# Antibody Fv variants against a Xanthomonadaceae nucleotidyltransferase domain-containing protein

Target sequence (residues unprefixed): MNALNVLALPQVLMRLEQVRVSLEGARTYLFGSITTGRRPAGDLDVLVVCADDVDSDRARKIMSSVCADYPVHLMIMTFAEEAELEFIAGVNAIEVDGRNA

Starting Fv (heavy chain H:, light chain L:, each numbered sequentially): VH: EVQLVESGGGLVQPGGSLRLSCAASEITISNKALRWVRQAPGKGLEWVSDIYREDNTMYADSVKGRFSISRDNSKNTMYLQMSDLRAEDTAVYYCARVGRLSPNGMDVWGQGTTVTVSS VL: DIQMTQSPASLSASVGDRVTISCQASQDIRDKLNWYQHKPGRAPKLLIFDASNLKTGVPSRFSGSGSGTHFTLTISSLQPEDIATYYCLQRYRIPWTFGGGTKVEIK

All structures and binding effects here were computed, not measured.

## The CDR-H3 and CDR-L3 loops

Variant 1, H:N104→F, left predicted affinity about unchanged. The CDR-H3 asparagine had only grazed A51, T78 and A80, whereas phenylalanine lay against E81 and E84. A nonpolar ring may gain little from acidic neighbours. The starting design remained the running best.

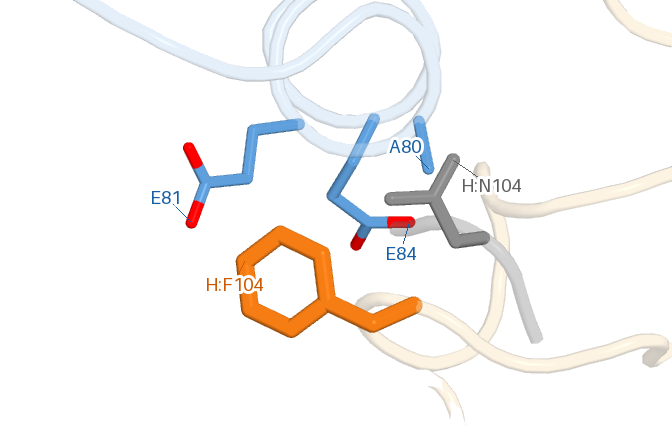
H:N104→F near A80, E81 and E84, overlaid in the variant's pose, with the old side chain gray, the new one orange and target residues blue. Each close-up shows one of several predicted models, with close polar atoms joined by dashes; the text counts only contacts that most of the models share.

Variant 2, L:R93→K, made predicted binding stronger and became the running best. Both side chains at this CDR-L3 position were positive and rested on the helical residue V54, so the contacts did not explain the gain.

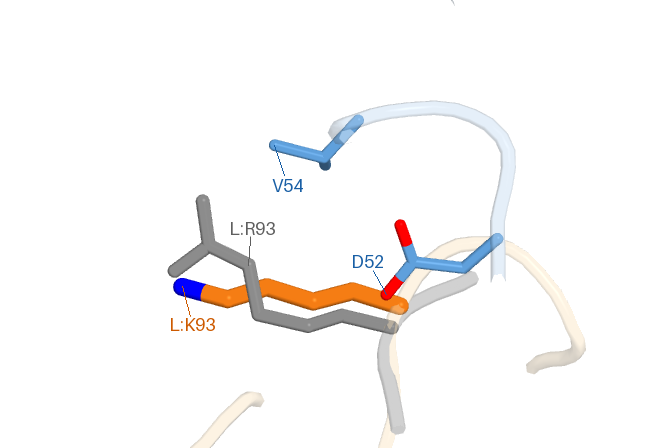
L:R93→K beside D52 and V54.

With variant 3, H:N104→K + L:W96→R, predicted affinity fell. The lysine lost the asparagine's light contacts around A80 and E84. The tryptophan had packed against D52, but in a different pose the arginine hydrogen-bonded to the L85 backbone. Losing the ring may have loosened CDR-L3, although neither mutation was tested alone.

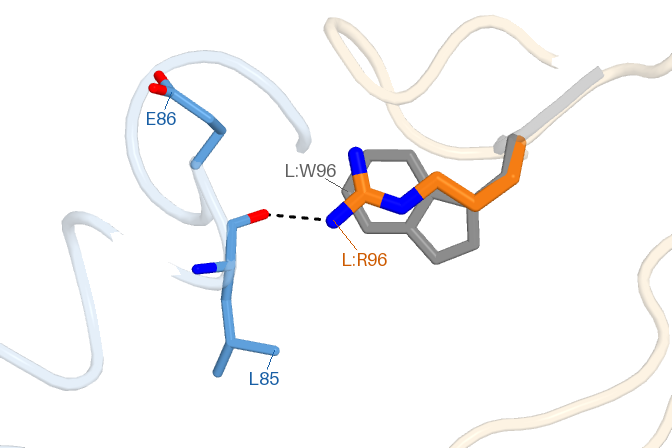
L:W96→R with L85 and E86, overlaid in the variant's pose.

Variant 4, H:V98→L + H:P103→M, had a strongly negative predicted effect. In CDR-H3, proline had brushed E84, while methionine packed against E81 and E84 and made a backbone hydrogen bond to the latter. However, leucine lost the valine's slight contact with A80, and the pose shifted. New local contacts evidently did not ensure a better overall fit.

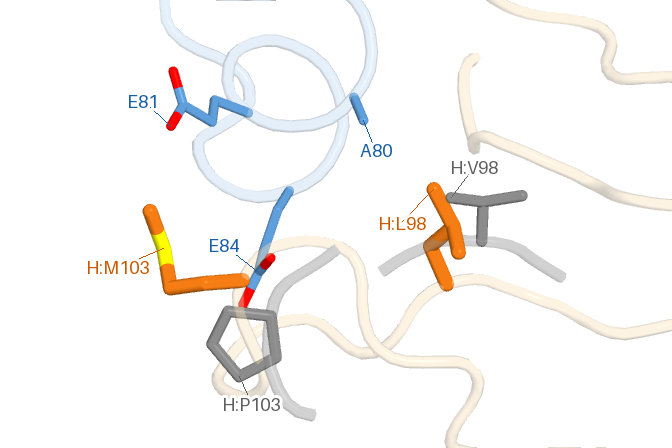
H:V98→L + H:P103→M near A80, E81 and E84.

Predicted binding was much weaker for variant 5, L:R91→Y. The CDR-L3 arginine had only just reached D53, yet with tyrosine the Fv could not be placed reliably. A positive charge near this acidic patch may have mattered more than the sparse contact suggested.

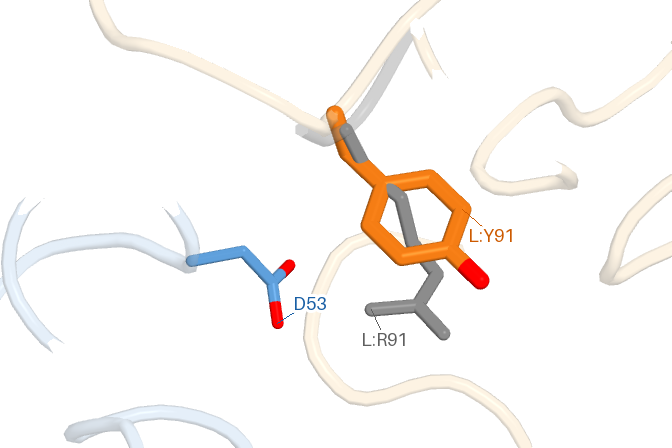
L:R91→Y beside D53, overlaid on the earlier pose.

## CDR-H2 and the neighbouring loops

Variant 6, H:Y52→K + H:R53→K + H:E54→W + H:V98→M, was far inferior by the score. In CDR-H2, H:Y52 had covered F79 and A80, while H:R53 had formed a salt bridge with E82 and leaned on I88. H:E54 had paired with R27 and hydrogen-bonded to Y29, close to the like-charged E95. No dependable pose emerged, and the damage could not be assigned to one mutation.

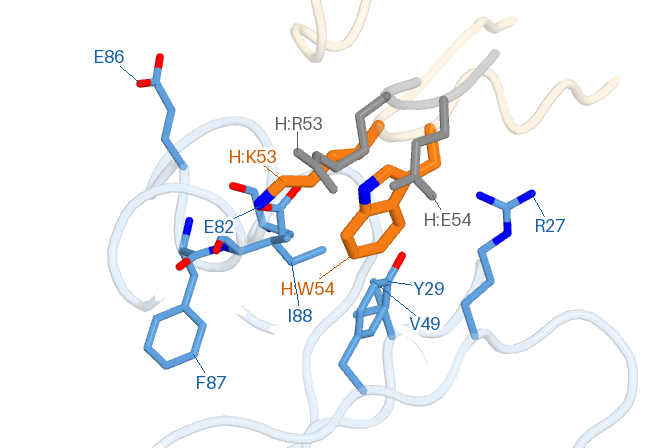
H:R53→K + H:E54→W among R27, Y29, E82, E86 and I88, overlaid on the earlier pose.

Predicted affinity fell sharply with variant 7, L:I94→R. Isoleucine had sat against A51 while its backbone hydrogen-bonded to D52. Arginine left the pose uncertain despite the acids nearby, suggesting that this spot suited a compact hydrophobe better than a long, charged side chain.

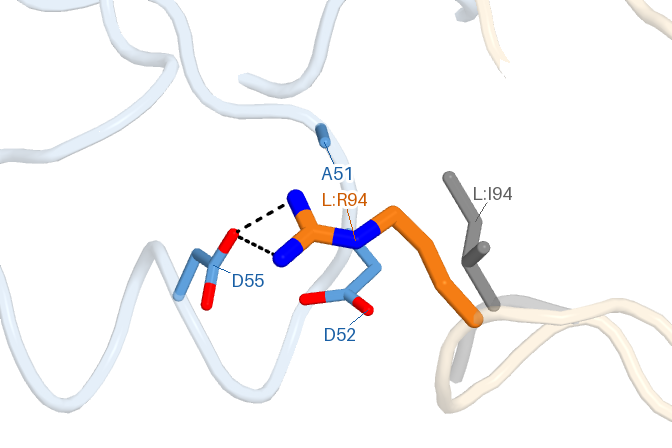
L:I94→R near A51, D52 and D55.

Variant 8, H:V98→I, gave much weaker predicted binding. Valine had made only glancing contact with A80, yet one added methylene left no reliable pose. Leucine and methionine had also appeared in poor variants, so extra bulk here may have disturbed the base of CDR-H3.

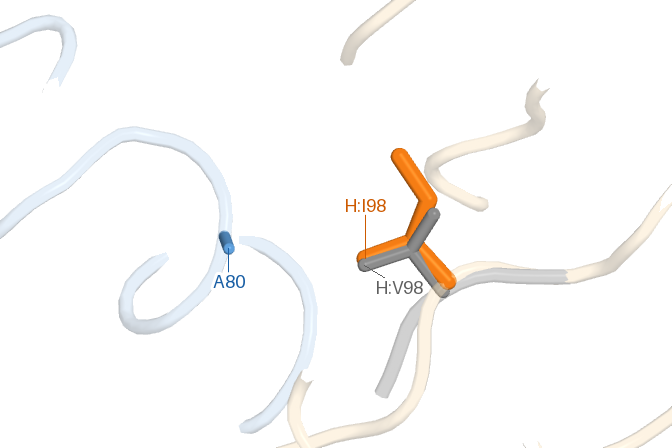
H:V98→I beside A80, overlaid on the earlier pose.

The predicted effect of variant 9, H:N104→Y + L:Y92→E, was strongly negative. L:Y92 had packed against D53 and V54 and shared a backbone-to-backbone hydrogen bond with D53, while H:N104 had been peripheral. The new pose was unresolved. Because H:104 had tolerated an aromatic ring before, placing glutamate beside D53 seemed the likelier cause.

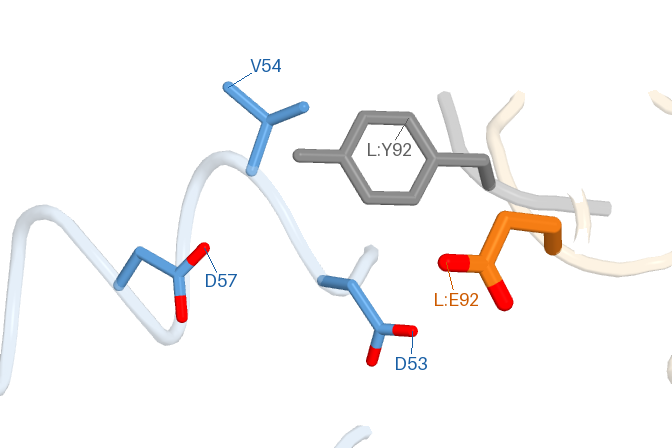
L:Y92→E near D53, V54 and D57.

Variant 10, L:Y92→D, was far inferior by the score. Replacing the ring on D53 and V54 with an acid was enough by itself to leave no trustworthy pose. This supported the inference that D53 and D57 repelled negative charge at L:92.

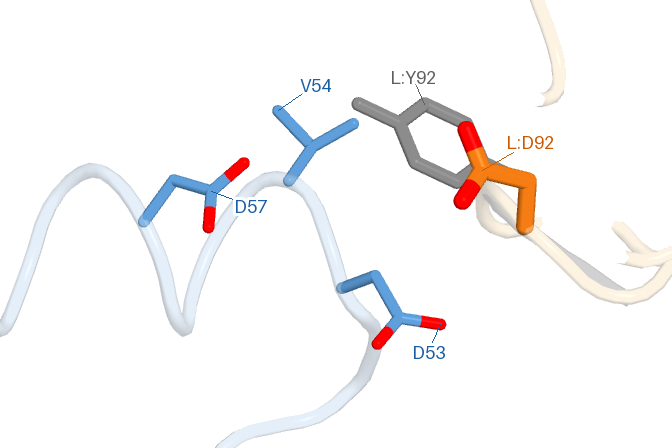
L:Y92→D with D53, V54 and D57, overlaid on the earlier pose.

In variant 11, H:Y52→W + H:N56→V + H:R100→E + L:R30→I, predicted affinity fell steeply. H:Y52 and H:N56 had both rested on F79. H:R100 had lightly touched E84, as L:R30 in CDR-L1 had D53 and D57. The complex could not be modelled with confidence. Crowding at F79 and the loss of positive charges facing acids were both plausible reasons.

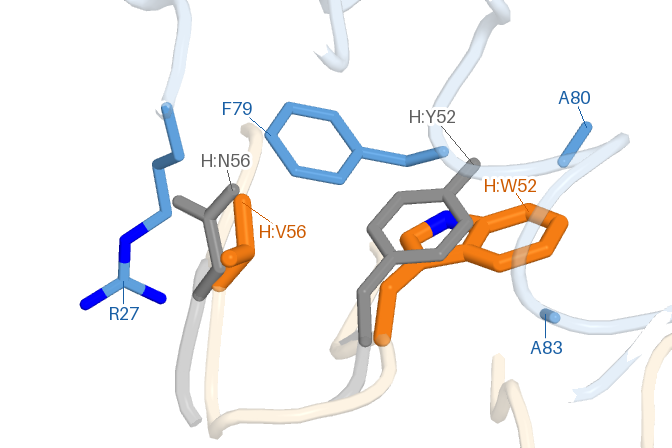
H:Y52→W + H:N56→V near R27, F79, A80 and A83.

## Around A51, F79 and E84

Predicted affinity rose with variant 12, H:M58→F + H:L101→T, which replaced variant 2 as the running best. In CDR-H2, phenylalanine kept the methionine's contacts with A51 and F79, perhaps fitting this nonpolar patch more rigidly. In CDR-H3, threonine just reached E84, where leucine had had no consistent partner. H:N56 also gained a hydrogen bond to R27. The two mutations' contributions could not be separated.

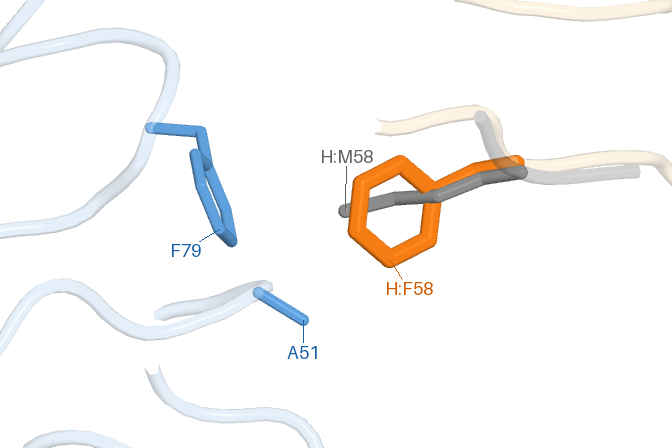
H:M58→F against A51 and F79.

Variant 13, H:F58→Y + H:G99→Q + L:I94→F + L:W96→L, made predicted binding much weaker. The pose moved, taking H:58 from A51 and F79 to F31, F87 and V91. L:94 traded its backbone bond with D52 for one with G90 and packed against F87, G90 and V91. L:96 left D52, H:99 lost its slight contact with E84, and H:E54 lost its bond to Y29. The alternative hydrophobic patch apparently did not compensate.

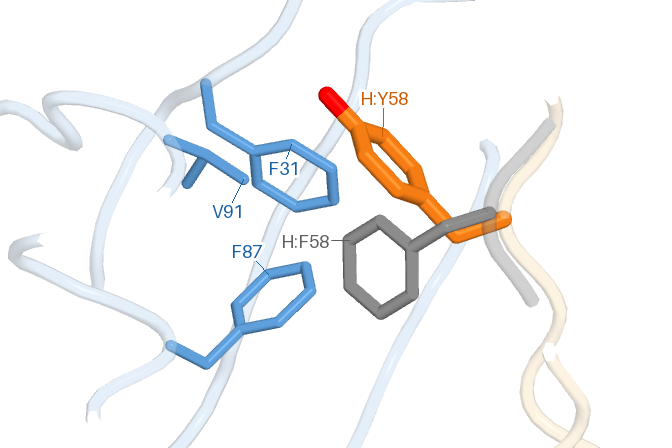
H:F58→Y with F31, F87 and V91, overlaid in the variant's pose.

## The R27 strand and the D53 helix

Variant 14, H:E54→G + H:T57→S, had a large negative predicted effect. Glycine removed the side chain that engaged R27 and Y29, along with its possible repulsion from E95. H:T57 had made no lasting target contact, though it may have supported the shape of CDR-H2. No convincing pose was found.

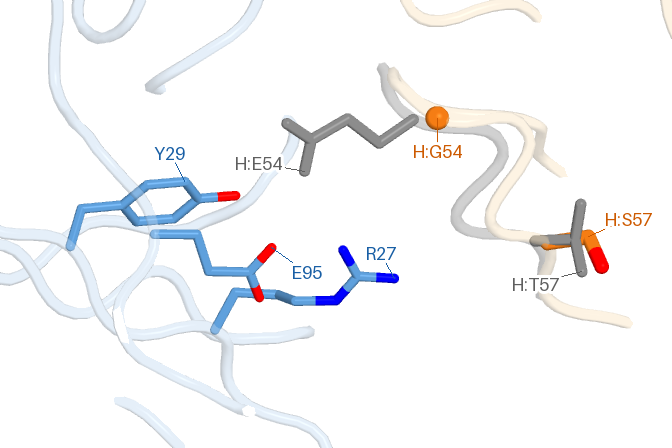
H:E54→G + H:T57→S near R27, Y29 and E95, overlaid on the earlier pose.

Variant 15, H:E54→G + H:G99→P + H:M106→K + L:Y92→I, was superior by the score and became the running best. H:G54 only skimmed R27, and neither H:P99 nor H:K106 held a target contact. L:I92 kept the backbone bond to D53 but lost the tyrosine's packing and its hydrogen bond to D57. The salt bridge from L:K32 to D53 also disappeared, while H:R100 gained packing on E84 and L:I94 on A51.

These contacts did not clearly explain the gain, although proline may have stiffened CDR-H3 in a useful shape. Since variant 14 also carried H:E54→G, the outcome evidently depended on the accompanying mutations.

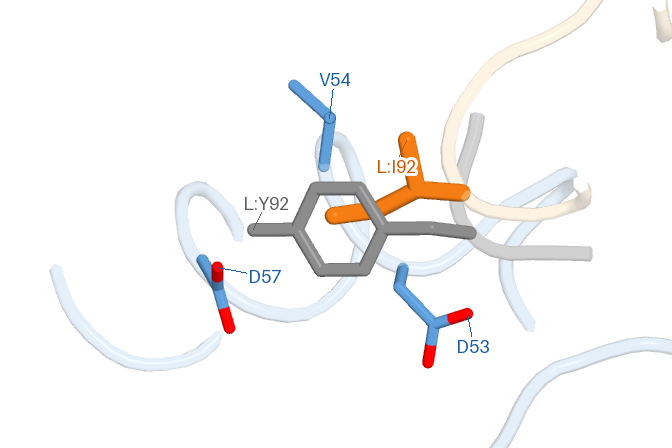
L:Y92→I beside D53, V54 and D57.

Predicted binding was weaker for variant 16, H:Y52→F + H:G54→Q + H:N56→Y + L:I92→Y. H:F52 stayed on F79 and A80, and H:Q54 reached Y29, A101 and the N100 backbone. H:Y56 kept F79 but packed against R27 instead of hydrogen-bonding to it. L:Y92 regained its packing and L:K32 its salt bridge, while L:I94 lost A51. The losses at R27 and A51 may have outweighed the additions, but no mutation was isolated.

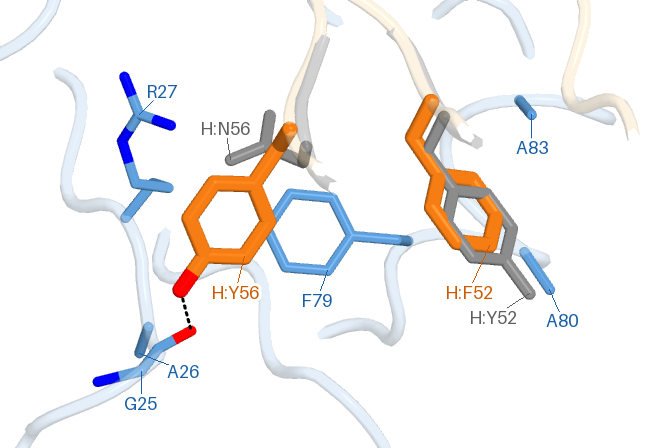
H:N56→Y + H:Y52→F near R27, F79, A80 and A83.

## The CDR-H1, CDR-H3 and CDR-L1 contacts

With variant 17, H:K32→I + H:A33→T + H:T101→N + L:R30→K, predicted affinity fell greatly. In CDR-H1, H:32 lost a faint contact with E86, and H:33 still grazed A83. L:K30 preserved the salt bridge to D57. H:N101 kept the backbone bond to E84 but lacked the threonine's side-chain bond. H:R53 moved from I88 to A83 and E86, forming a salt bridge with the latter. The lost E84 bond and I88 packing were possible causes.

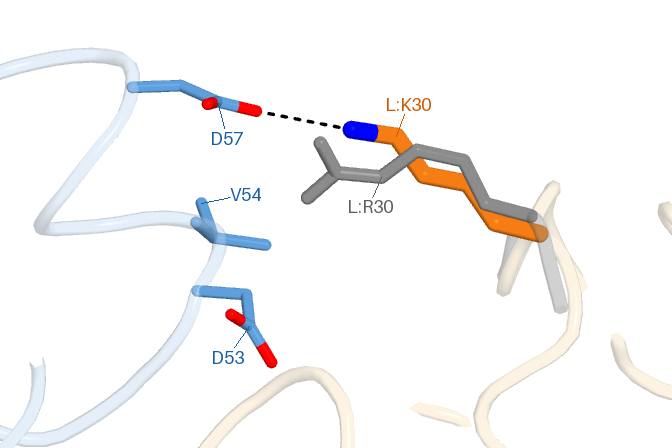
L:R30→K near D53, V54 and D57.

## The whole interface

Variant 15 was the overall best, with a confidently modelled interface and much stronger predicted binding than the start. It carried H:E54→G + H:M58→F + H:G99→P + H:L101→T + H:M106→K + L:Y92→I + L:R93→K.

Final sequence: VH: EVQLVESGGGLVQPGGSLRLSCAASEITISNKALRWVRQAPGKGLEWVSDIYRGDNTFYADSVKGRFSISRDNSKNTMYLQMSDLRAEDTAVYYCARVPRTSPNGKDVWGQGTTVTVSS VL: DIQMTQSPASLSASVGDRVTISCQASQDIRDKLNWYQHKPGRAPKLLIFDASNLKTGVPSRFSGSGSGTHFTLTISSLQPEDIATYYCLQRIKIPWTFGGGTKVEIK

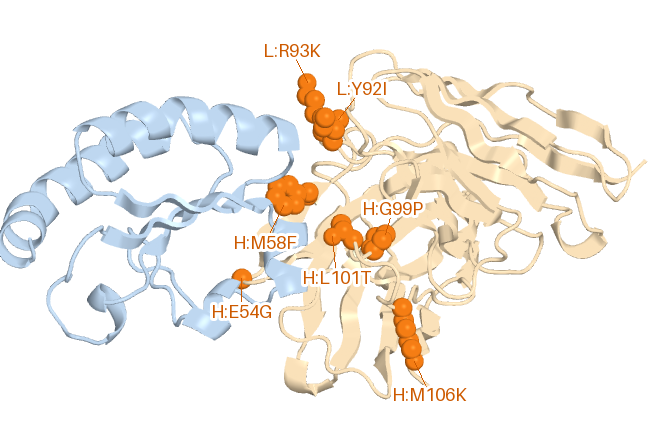
The final complex, with the target pale blue, the binder pale orange and side chains that differ from the start as orange spheres.

On the heavy chain, the predictions favored a design with aromatic rings at H:52 and H:58 over the nonpolar patch of A51, F79 and A80. Small polar side chains flanked them, with H:N56 hydrogen-bonding to R27 and H:T101 to E84. The long arginines H:R53 and H:R100 packed against I88 and E84, respectively.

On the light chain, they favored an uncharged L:92 with its backbone bonded to D53, lysine at L:93 on V54, isoleucine at L:94 by A51 and D52, and tryptophan at L:96 against D52. Positive residues at L:30 and L:91 appeared to suit the acidic surroundings.

The clearest things to avoid, from single mutations, were an acid at L:92, arginine at L:94, tyrosine at L:91 and added bulk at H:98. Most other preferences rested on combined mutations and were less certain. Overall, the predictions favored preserving the pose over adding contacts that came with a shift.